# Editing a nanobody against a DUF3562 protein

The surface this nanobody covered was mostly helical, with greasy side chains bordered by acidic ones and a nearby arginine. It belonged to a DUF3562 domain-containing protein from Rhizobiaceae. All structures here were computed, and each verdict on binding came from a prediction rather than a measurement.

Target sequence: MPLEIDMTSDSFDKMVRFLVDDQAVSNDDIRAAIDELDEDLLTARYRSAPVPFERFRLRKVLRAVALERGVGCQSSNSG

Starting nanobody: QVQLQESGGGLVQPGGSLRLSCAASGRPISIFAMGWFRQAPGKGREFVASISGGRGSTDYTDSVKGRFTISRDNAKNTMYLQMNNLKPEDTATYYCARGLGYSRSSGLSDYDHWGQGTQVTVSS

Predicted starting complex, target first:
């Protein structure tokens, strides 16, 4: 039997769209959260500790949100 | 790191209302799910309410549905719990918590930063 509730199939895409459009979540908040999650991953690797799946998933979502909002690093064309 | 500080607890008569606040500092909470838990003496910490990241969808334990409302103000980096029609069984220390990720949860293990708690006492 198909799982109708789970048939939306890509809660990742829904979460990305929801956050991209959410004006209560600033670009600075997105950057700060990505930095925090990167620190957590580095710390876990150093301590040989597991990282919860939700933190990996959130990091992937936030990177997609940042890309869609144009929050990435600017390349210098004025060299 | 993120630090959470609850406020707004106190002594109230049955049928009364209180509004709890959870002020976050150090890091933003807007991306993360947040939750309220409570612990009565001699009991374990139990789920009360949670709210997802962003604009926030909410969930509640059955005994508080219709009486409690969780909300967040991401611009102020603060979460709230409005508690109406309070009952003696609501007496507990209330803790706010920031989740590991975006999605709301009733599970204690899905939260990794906790406040120190605020006491709510409902007594006739």
């Amino acid at each position: 039997m198909p799982l109708e509730i789970d048939m939306t199939s890509d809660s990742f895409d829904k979460m990305v769209r929801f956050l991209v459009d959410d004006q209560a979540v600033s670009n600075d908040d997105i950057r700060a959260a990505i930095d925090e999650l990167d620190e957590d991953l580095l710390t876990a690797r150093y301590r040989s500790a597991p990282v919860p799946f939700e933190r990996f998933r959130l990091r992937k979502v936030l990177r997609a949100v940042a890309l869609e909002r144009g929050v990435g690093c600017q390349s210098s064309n004025s060299g | 790191q993120v630090q959470l500080q609850e406020s707004g607890g106190g002594l109230v008569q049955p049928g009364g209302s209180l509004r709890l606040s959870c002020a976050a500092s150090g890091r933003p909470i807007s991306i993360f799910a947040m939750g309220w838990f409570r612990q009565a003496p001699g009991k374990g910490r139990e789920f009360v309410a949670s709210i997802s990241g962003g604009r926030g969808s909410t969930d509640y334990t059955d005994s508080v549905k219709g009486r409690f409302t969780i909300s967040r103000d991401n611009a102020k980096n603060t979460m709230y719990l409005q508690m109406n029609n309070l009952k003696p069984e609501d007496t507990a220390t209330y803790y706010c918590a920031r989740g590991l990720g975006y999605s709301r949860s009733s599970g204690l293990s899905d939260y990794d930063h906790w406040g120190q708690g605020t006491q709510v006492t409902v007594s006739s």

Residues are numbered sequentially along each chain, without an antibody numbering scheme.

In the starting model, the binder's CDR1 loop lay across the target's D29, A32 and A33, with its I31 and F32 reaching target L58 and its R27 pairing with target E36 and E39. From CDR2, binder R55 met target F18 and D22. In CDR3, binder Y102 covered target M15, F18 and L19, while L100 and D112 met the target's own R55. Each trial edited the working design, the best so far, and was compared with it.

Trial 1. P28E, S30R, G99Y and Y102R together were predicted to diminish binding sharply. The model could not place the variant reliably, so its new contacts were unknown. The edits put an acid where binder P28 had touched target D29, and a charge where Y102 had covered greasy side chains. Either could have been costly.

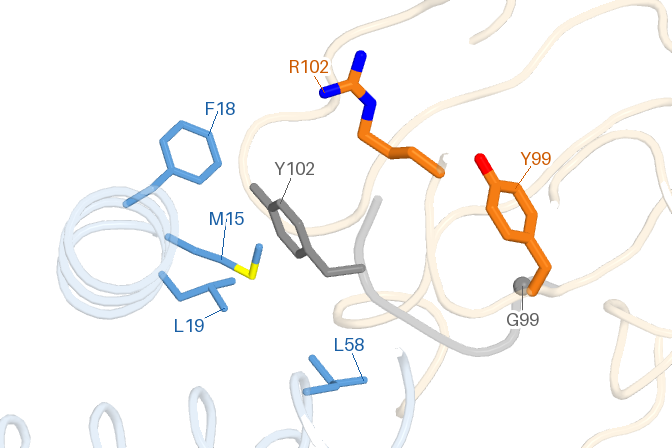
Y102R and G99Y overlaid on the earlier pose near target M15, F18, L19 and L58, with old side chains gray, new ones orange and target residues blue. These views use one predicted model apiece and draw its polar contacts as dashes; some don't hold up in repeat predictions, and the text doesn't count them.

Trial 2. For F32I with Y102R, the predicted effect was strongly negative, and no dependable pose emerged. Binder F32 had rested on target A33 and L58. Losing its ring along with that of Y102 probably stripped away much of the hydrophobic contact.

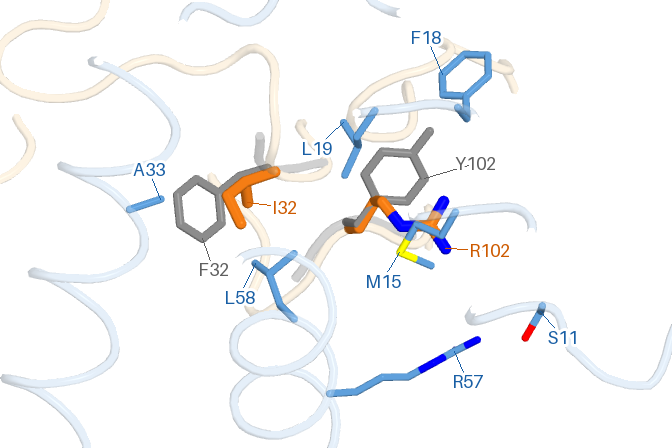
Y102R and F32I overlaid on the earlier pose near target M15, L19, A33 and L58.

Trial 3. I31V with R55S was predicted to boost binding, and the pair entered the working design. Binder I31 had packed against target V25, A33, L58 and L62, whereas valine kept only L62. Binder S55 gave up the arginine's packing on target F18 and D22, but kept the backbone hydrogen bond to D22 and added another. That short polar link may have outweighed the lost packing, though neither edit was tested alone.

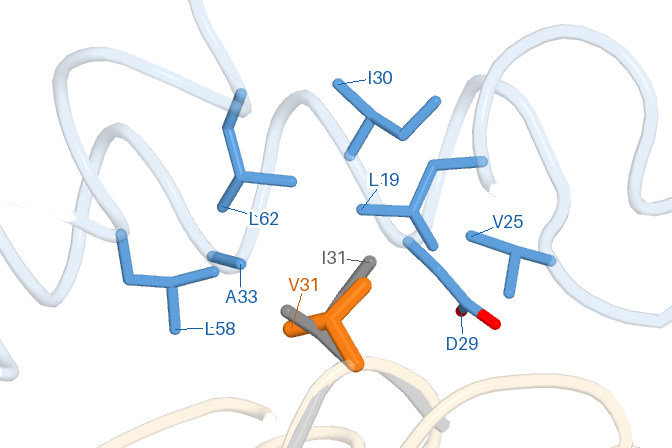
I31V beside target V25, A33, L58 and L62.

Trial 4. S30I, V31I, G54L and G101E had a strongly negative predicted effect and left the pose uncertain. Isoleucine could not replace binder S30's hydrogen bond to target D29. The glycines had only grazed the target, G54 at D22 and V25 and G101 at E54 and L58, so larger residues may have crowded it. Glutamate also risked repelling target E54.

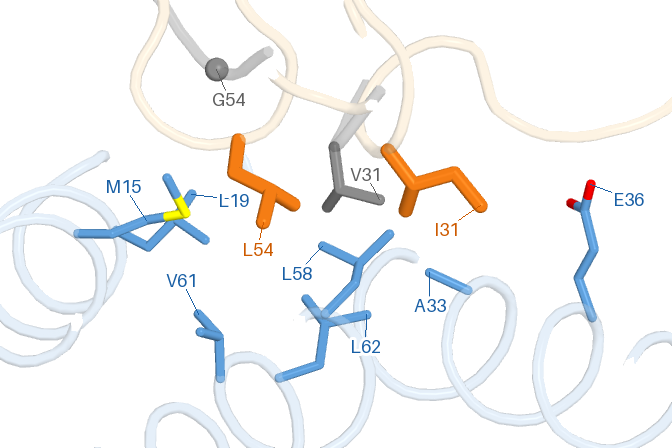
V31I and G54L with target L19, A33, L58 and L62.

Trial 5. L100T plus Y102N was predicted to diminish binding greatly. Binder T100 packed on target P52, which leucine had only brushed in the working design. N102 kept target M15 but traded L19 for L58, and binder S55 lost a hydrogen bond to target D22. A small polar amide was probably poor cover for this greasy patch.

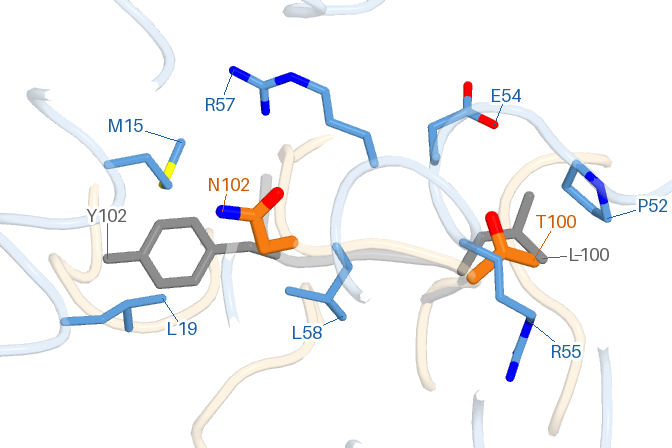
Y102N and L100T near target M15, L19, P52 and L58.

Trial 6. With S30Y and S55G, the predicted effect was strongly negative. Binder Y30 spread over target V25, D29 and A33 and hydrogen-bonded to D29's backbone. However, the pose shifted, binder P28 left target D29 and A32, and G55 lost the hold on target D22. The new contacts, including a salt bridge from binder R27 to target E36, apparently did not repay those losses.

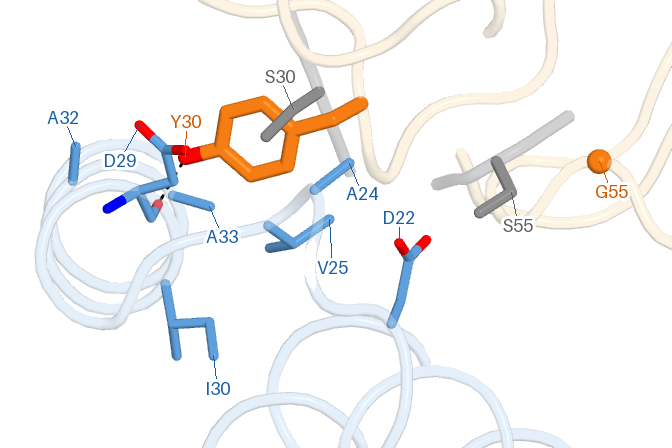
S30Y and S55G beside target D22, V25, D29 and A33.

Trial 7. Combining S30R, R98N, G101V and D112W was predicted to diminish binding severely. No trustworthy pose was found. The edits removed the charges behind binder R98's salt bridge to target E36 and binder D112's to target R55, while adding bulk at positions 30 and 101, so the cause could not be singled out.

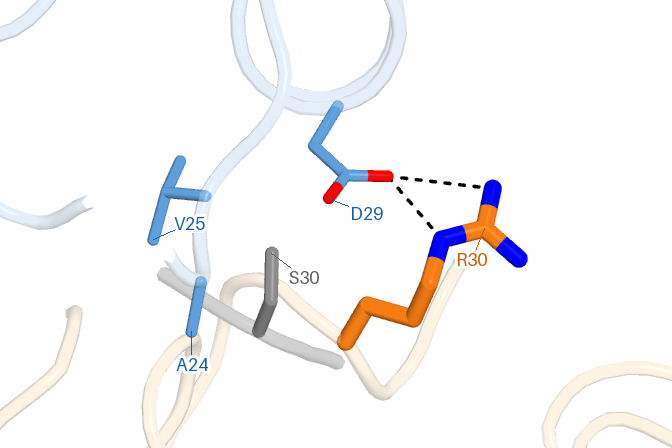
S30R near target A24, V25 and D29.

Trial 8. F32D, G54I, R98K and L100I gave a large negative predicted effect, with no reliable placement. Lysine preserved the charge that had paired with target E36, and isoleucine preserved leucine's greasiness. Harsher changes were the acid replacing binder F32 against target L58 and the branched residue replacing G54.

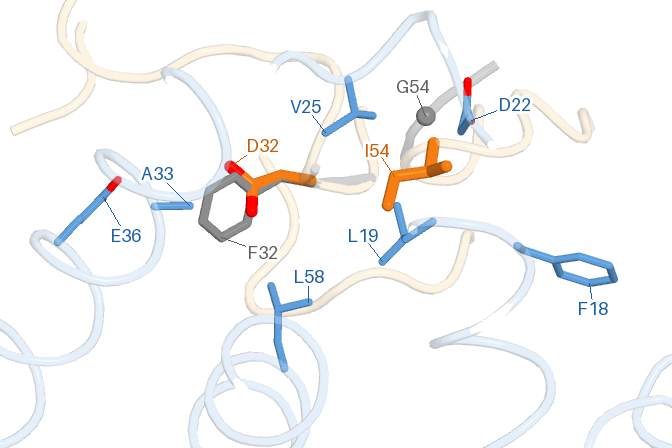
G54I and F32D overlaid on the earlier pose near target D22, V25, E36 and L58.

Trial 9. The set S30I, R98N, L100Q and Y102T was predicted to diminish binding markedly, and its pose was unresolved. It removed the binder side chains that had bonded to target D29 and E36 and packed on M15 and L19, plausibly weakening several footholds at once.

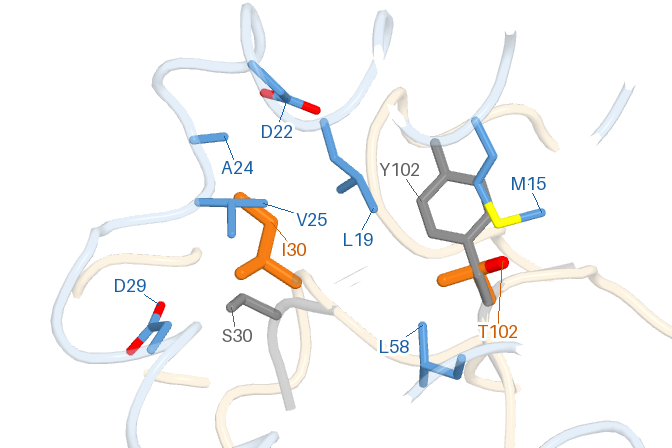
Y102T and S30I overlaid on the earlier pose near target M15, L19, V25 and D29.

Trial 10. For S55E, R98I, G101L and Y102I, the predicted effect was heavily negative. The nanobody adopted a different pose, in which its E55 and I98 had no lasting contacts, forfeiting the bonds to target D22 and E36. Glutamate may have been repelled by D22. Binder L101 only skimmed the target, and I102 touched target M15 and L58 instead of M15 and L19.

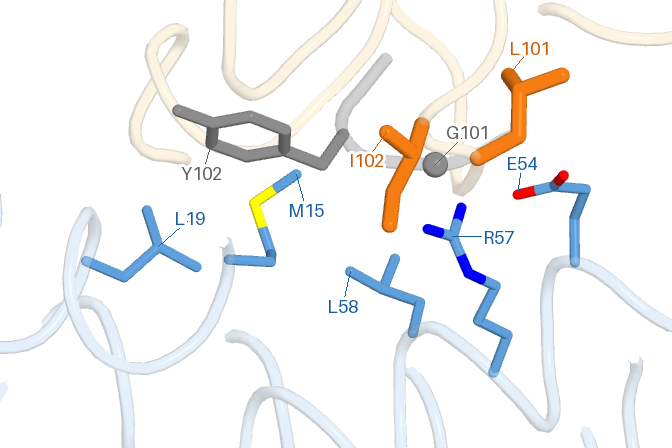
Y102I and G101L near target M15, L19, E54 and L58.

Trial 11. F32N, L100Y, S103T and D112E were predicted to diminish binding substantially. Binder E112 retained the salt bridge to target R55, Y100 packed on target P52, and T103 lost serine's faint touch on target M15. Binder R27 exchanged target E39 for E36 and D40. N32 hardly reached target L58, making the missing phenylalanine a likely contributor.

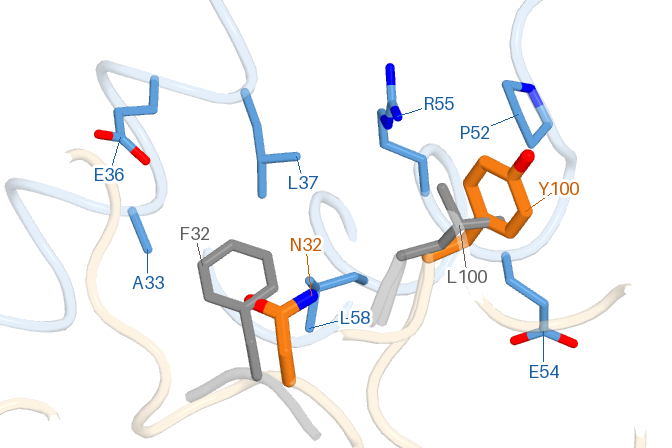
L100Y and F32N beside target A33, P52, R55 and L58.

Trial 12. S57P with S106T had a positive predicted effect, and both were carried forward. Neither binder position, in CDR2 and CDR3 respectively, touched the target consistently before or after, so contacts did not explain the gain. Proline may have steadied its loop.

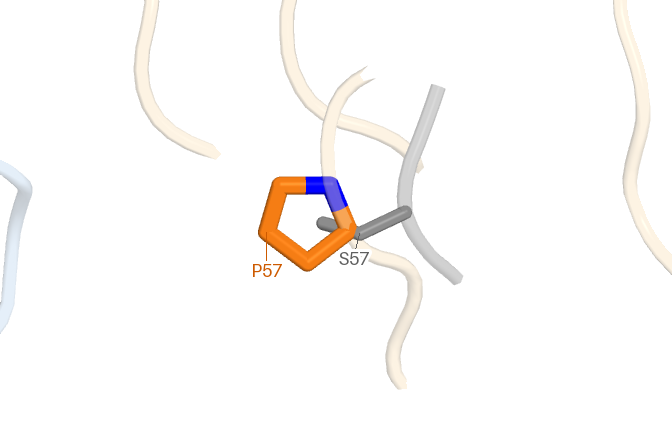
S57P, with no target residue close enough to be drawn.

Trial 13. P28T, S30A, S109V and D112N were predicted to boost binding and joined the working design. Binder T28 packed on target A33, where proline had met D29 and A32. A30 replaced a hydrogen bond to target D29 with packing, V109 stayed off the interface, and N112 gave up the salt bridge to target R55. Meanwhile, binder F32 gained contact with target E36, and L100 gained a backbone hydrogen bond to target R55. The loops may have settled better, though no single edit could be credited.

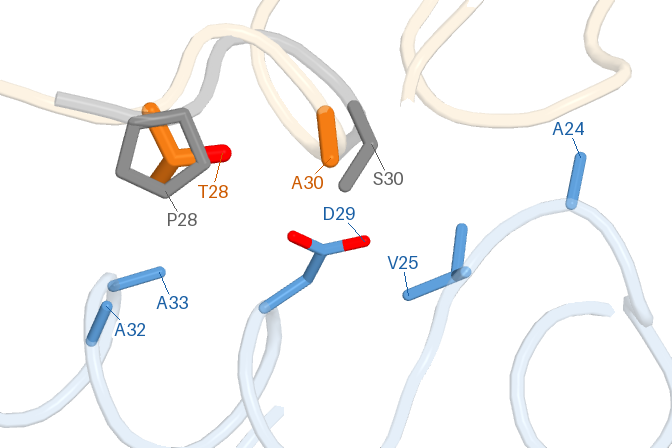
P28T and S30A beside target D29, A32 and A33.

Trial 14. The predicted effect of A30R with G56Y was strongly negative. Binder R30 formed a salt bridge with target D29 and a hydrogen bond to the backbone of A24, while Y56 lost glycine's light touch on target F18. Binder T28 came off target A33, and S55 lost its bonds to target D22. The added bulk seemed to buy a charge pair at the expense of neighboring contacts.

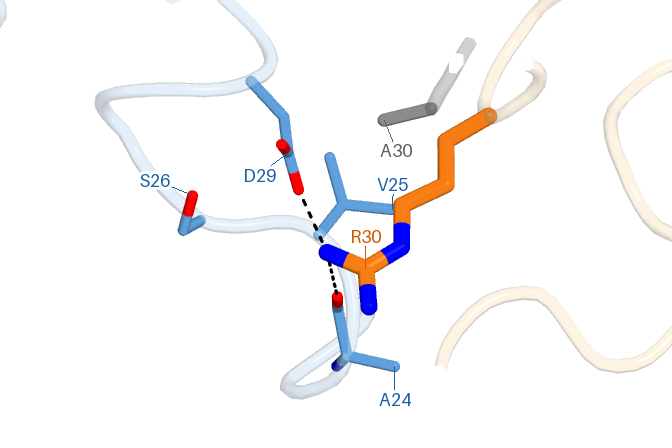
A30R near target A24, V25 and D29.

Trial 15. G101P and Y102L were predicted to diminish binding by a wide margin. Binder P101 packed on target L58, and L102 touched target L19 in place of M15. Binder V31 lost target L62, and F32 lost E36 and L58, suggesting that reshaping CDR3 had unseated CDR1.

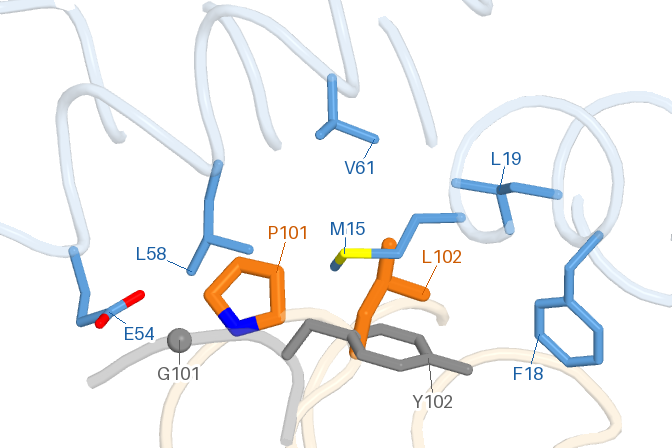
Y102L and G101P near target M15, L19 and L58.

Trial 16. L100T with Y102I had a negative predicted effect. Binder I102 held target M15 and added L58, but T100 lost leucine's packing on target P52 and R55 and the backbone hydrogen bond to R55. Binder V31 and F32 also let go of target V25 and E36, respectively. Threonine may have been too short to fill leucine's place.

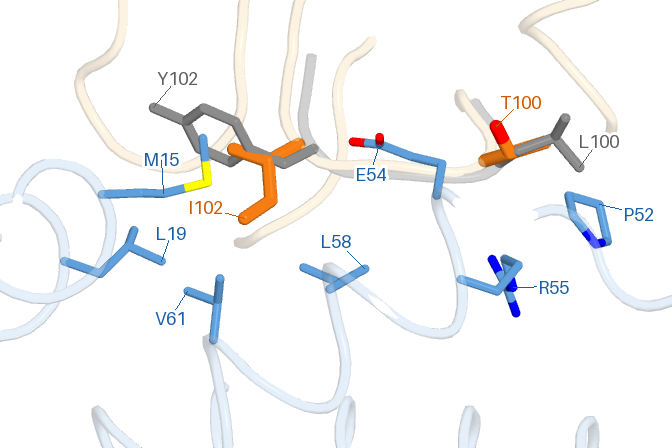
Y102I and L100T beside target M15, P52, R55 and L58.

Trial 17. V31I, G101R, S103D and R104P were predicted to diminish binding steeply. Binder I31 added target A33 and L58 to valine's contacts, and R101 packed on target E54 without a salt bridge. D103 grazed target M15 and R57, while P104 stayed clear. Binder L100 lost its packing on target P52 and its hydrogen bond to target R55, perhaps because the neighboring edits distorted CDR3.

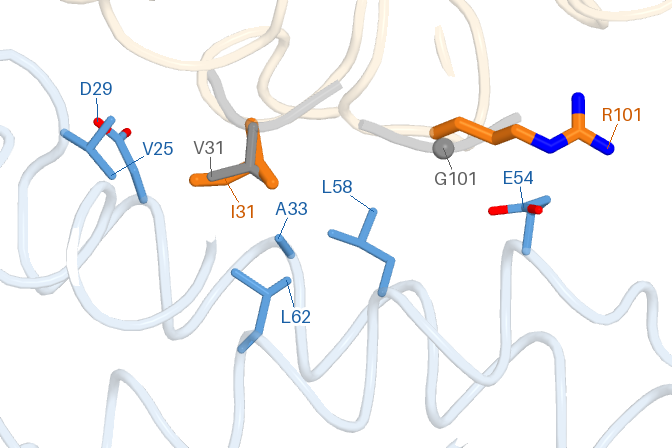
V31I and G101R near target A33, E54, L58 and L62.

Trial 18. For R27F with L100V, the predicted effect was very negative, and the model found no convincing pose. Phenylalanine could not reproduce binder R27's salt bridges to target E36, E39 and D40, and valine had less reach toward target P52 and R55.

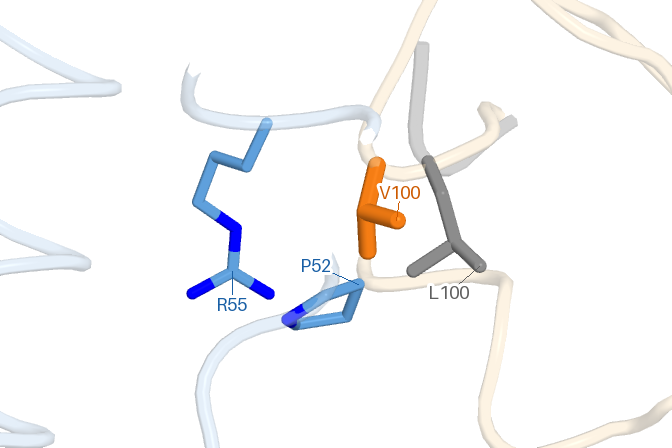
L100V beside target P52 and R55.

Trial 19. G99A with Y102A was predicted to diminish binding. Binder A99 lost glycine's slight contact with target R55, and A102 merely brushed target L58 where tyrosine had packed on M15. Uncovering that methionine was a plausible cost.

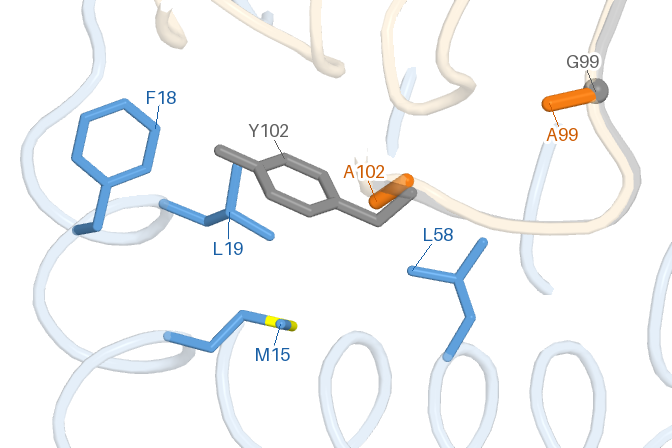
Y102A and G99A near target M15, F18, L19 and L58.

The best design overall came from trial 13. It carried P28T, S30A, I31V, R55S, S57P, S106T, S109V and D112N, had a confidently modelled interface, and was predicted to bind far better than the start.

Final nanobody: QVQLQESGGGLVQPGGSLRLSCAASGRTIAVFAMGWFRQAPGKGREFVASISGGSGPTDYTDSVKGRFTISRDNAKNTMYLQMNNLKPEDTATYYCARGLGYSRSTGLVDYNHWGQGTQVTVSS

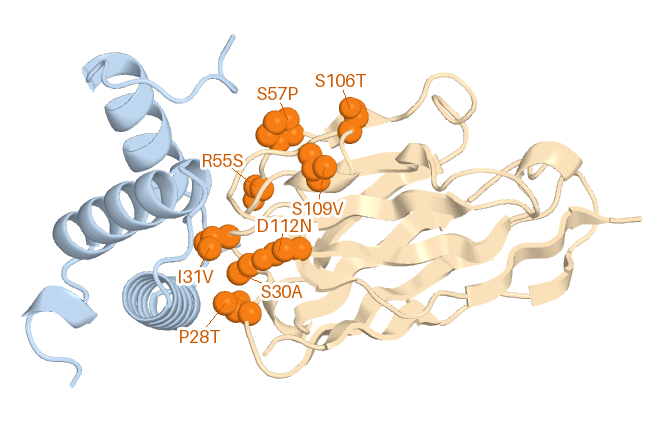
The final complex, with the target pale blue, the binder pale orange and side chains that differ from the start as orange spheres.

Because edits always came in groups, the preferences at single positions remained inferences. The predictions favored arginines at binder positions 27 and 98, facing the target's acidic E36, E39 and D40. They favored hydrophobic cover in the middle: binder V31 on target V25 and L62, F32 on A33, L37 and L58, L100 on P52 and R55, and Y102 on M15. Near the target's D22 and D29, they favored small side chains, with serine at binder 55 for hydrogen bonding and alanine at 30. The framework's N74 added a hydrogen bond to the backbone of target A24.

The changes to avoid, by these predictions, were bulk at binder position 30, replacements for glycines 54, 99 and 101, and the loss of R98, F32, L100 or Y102. The salt bridge from position 112 appeared dispensable, and a new contact was seldom worth disturbing those already in place.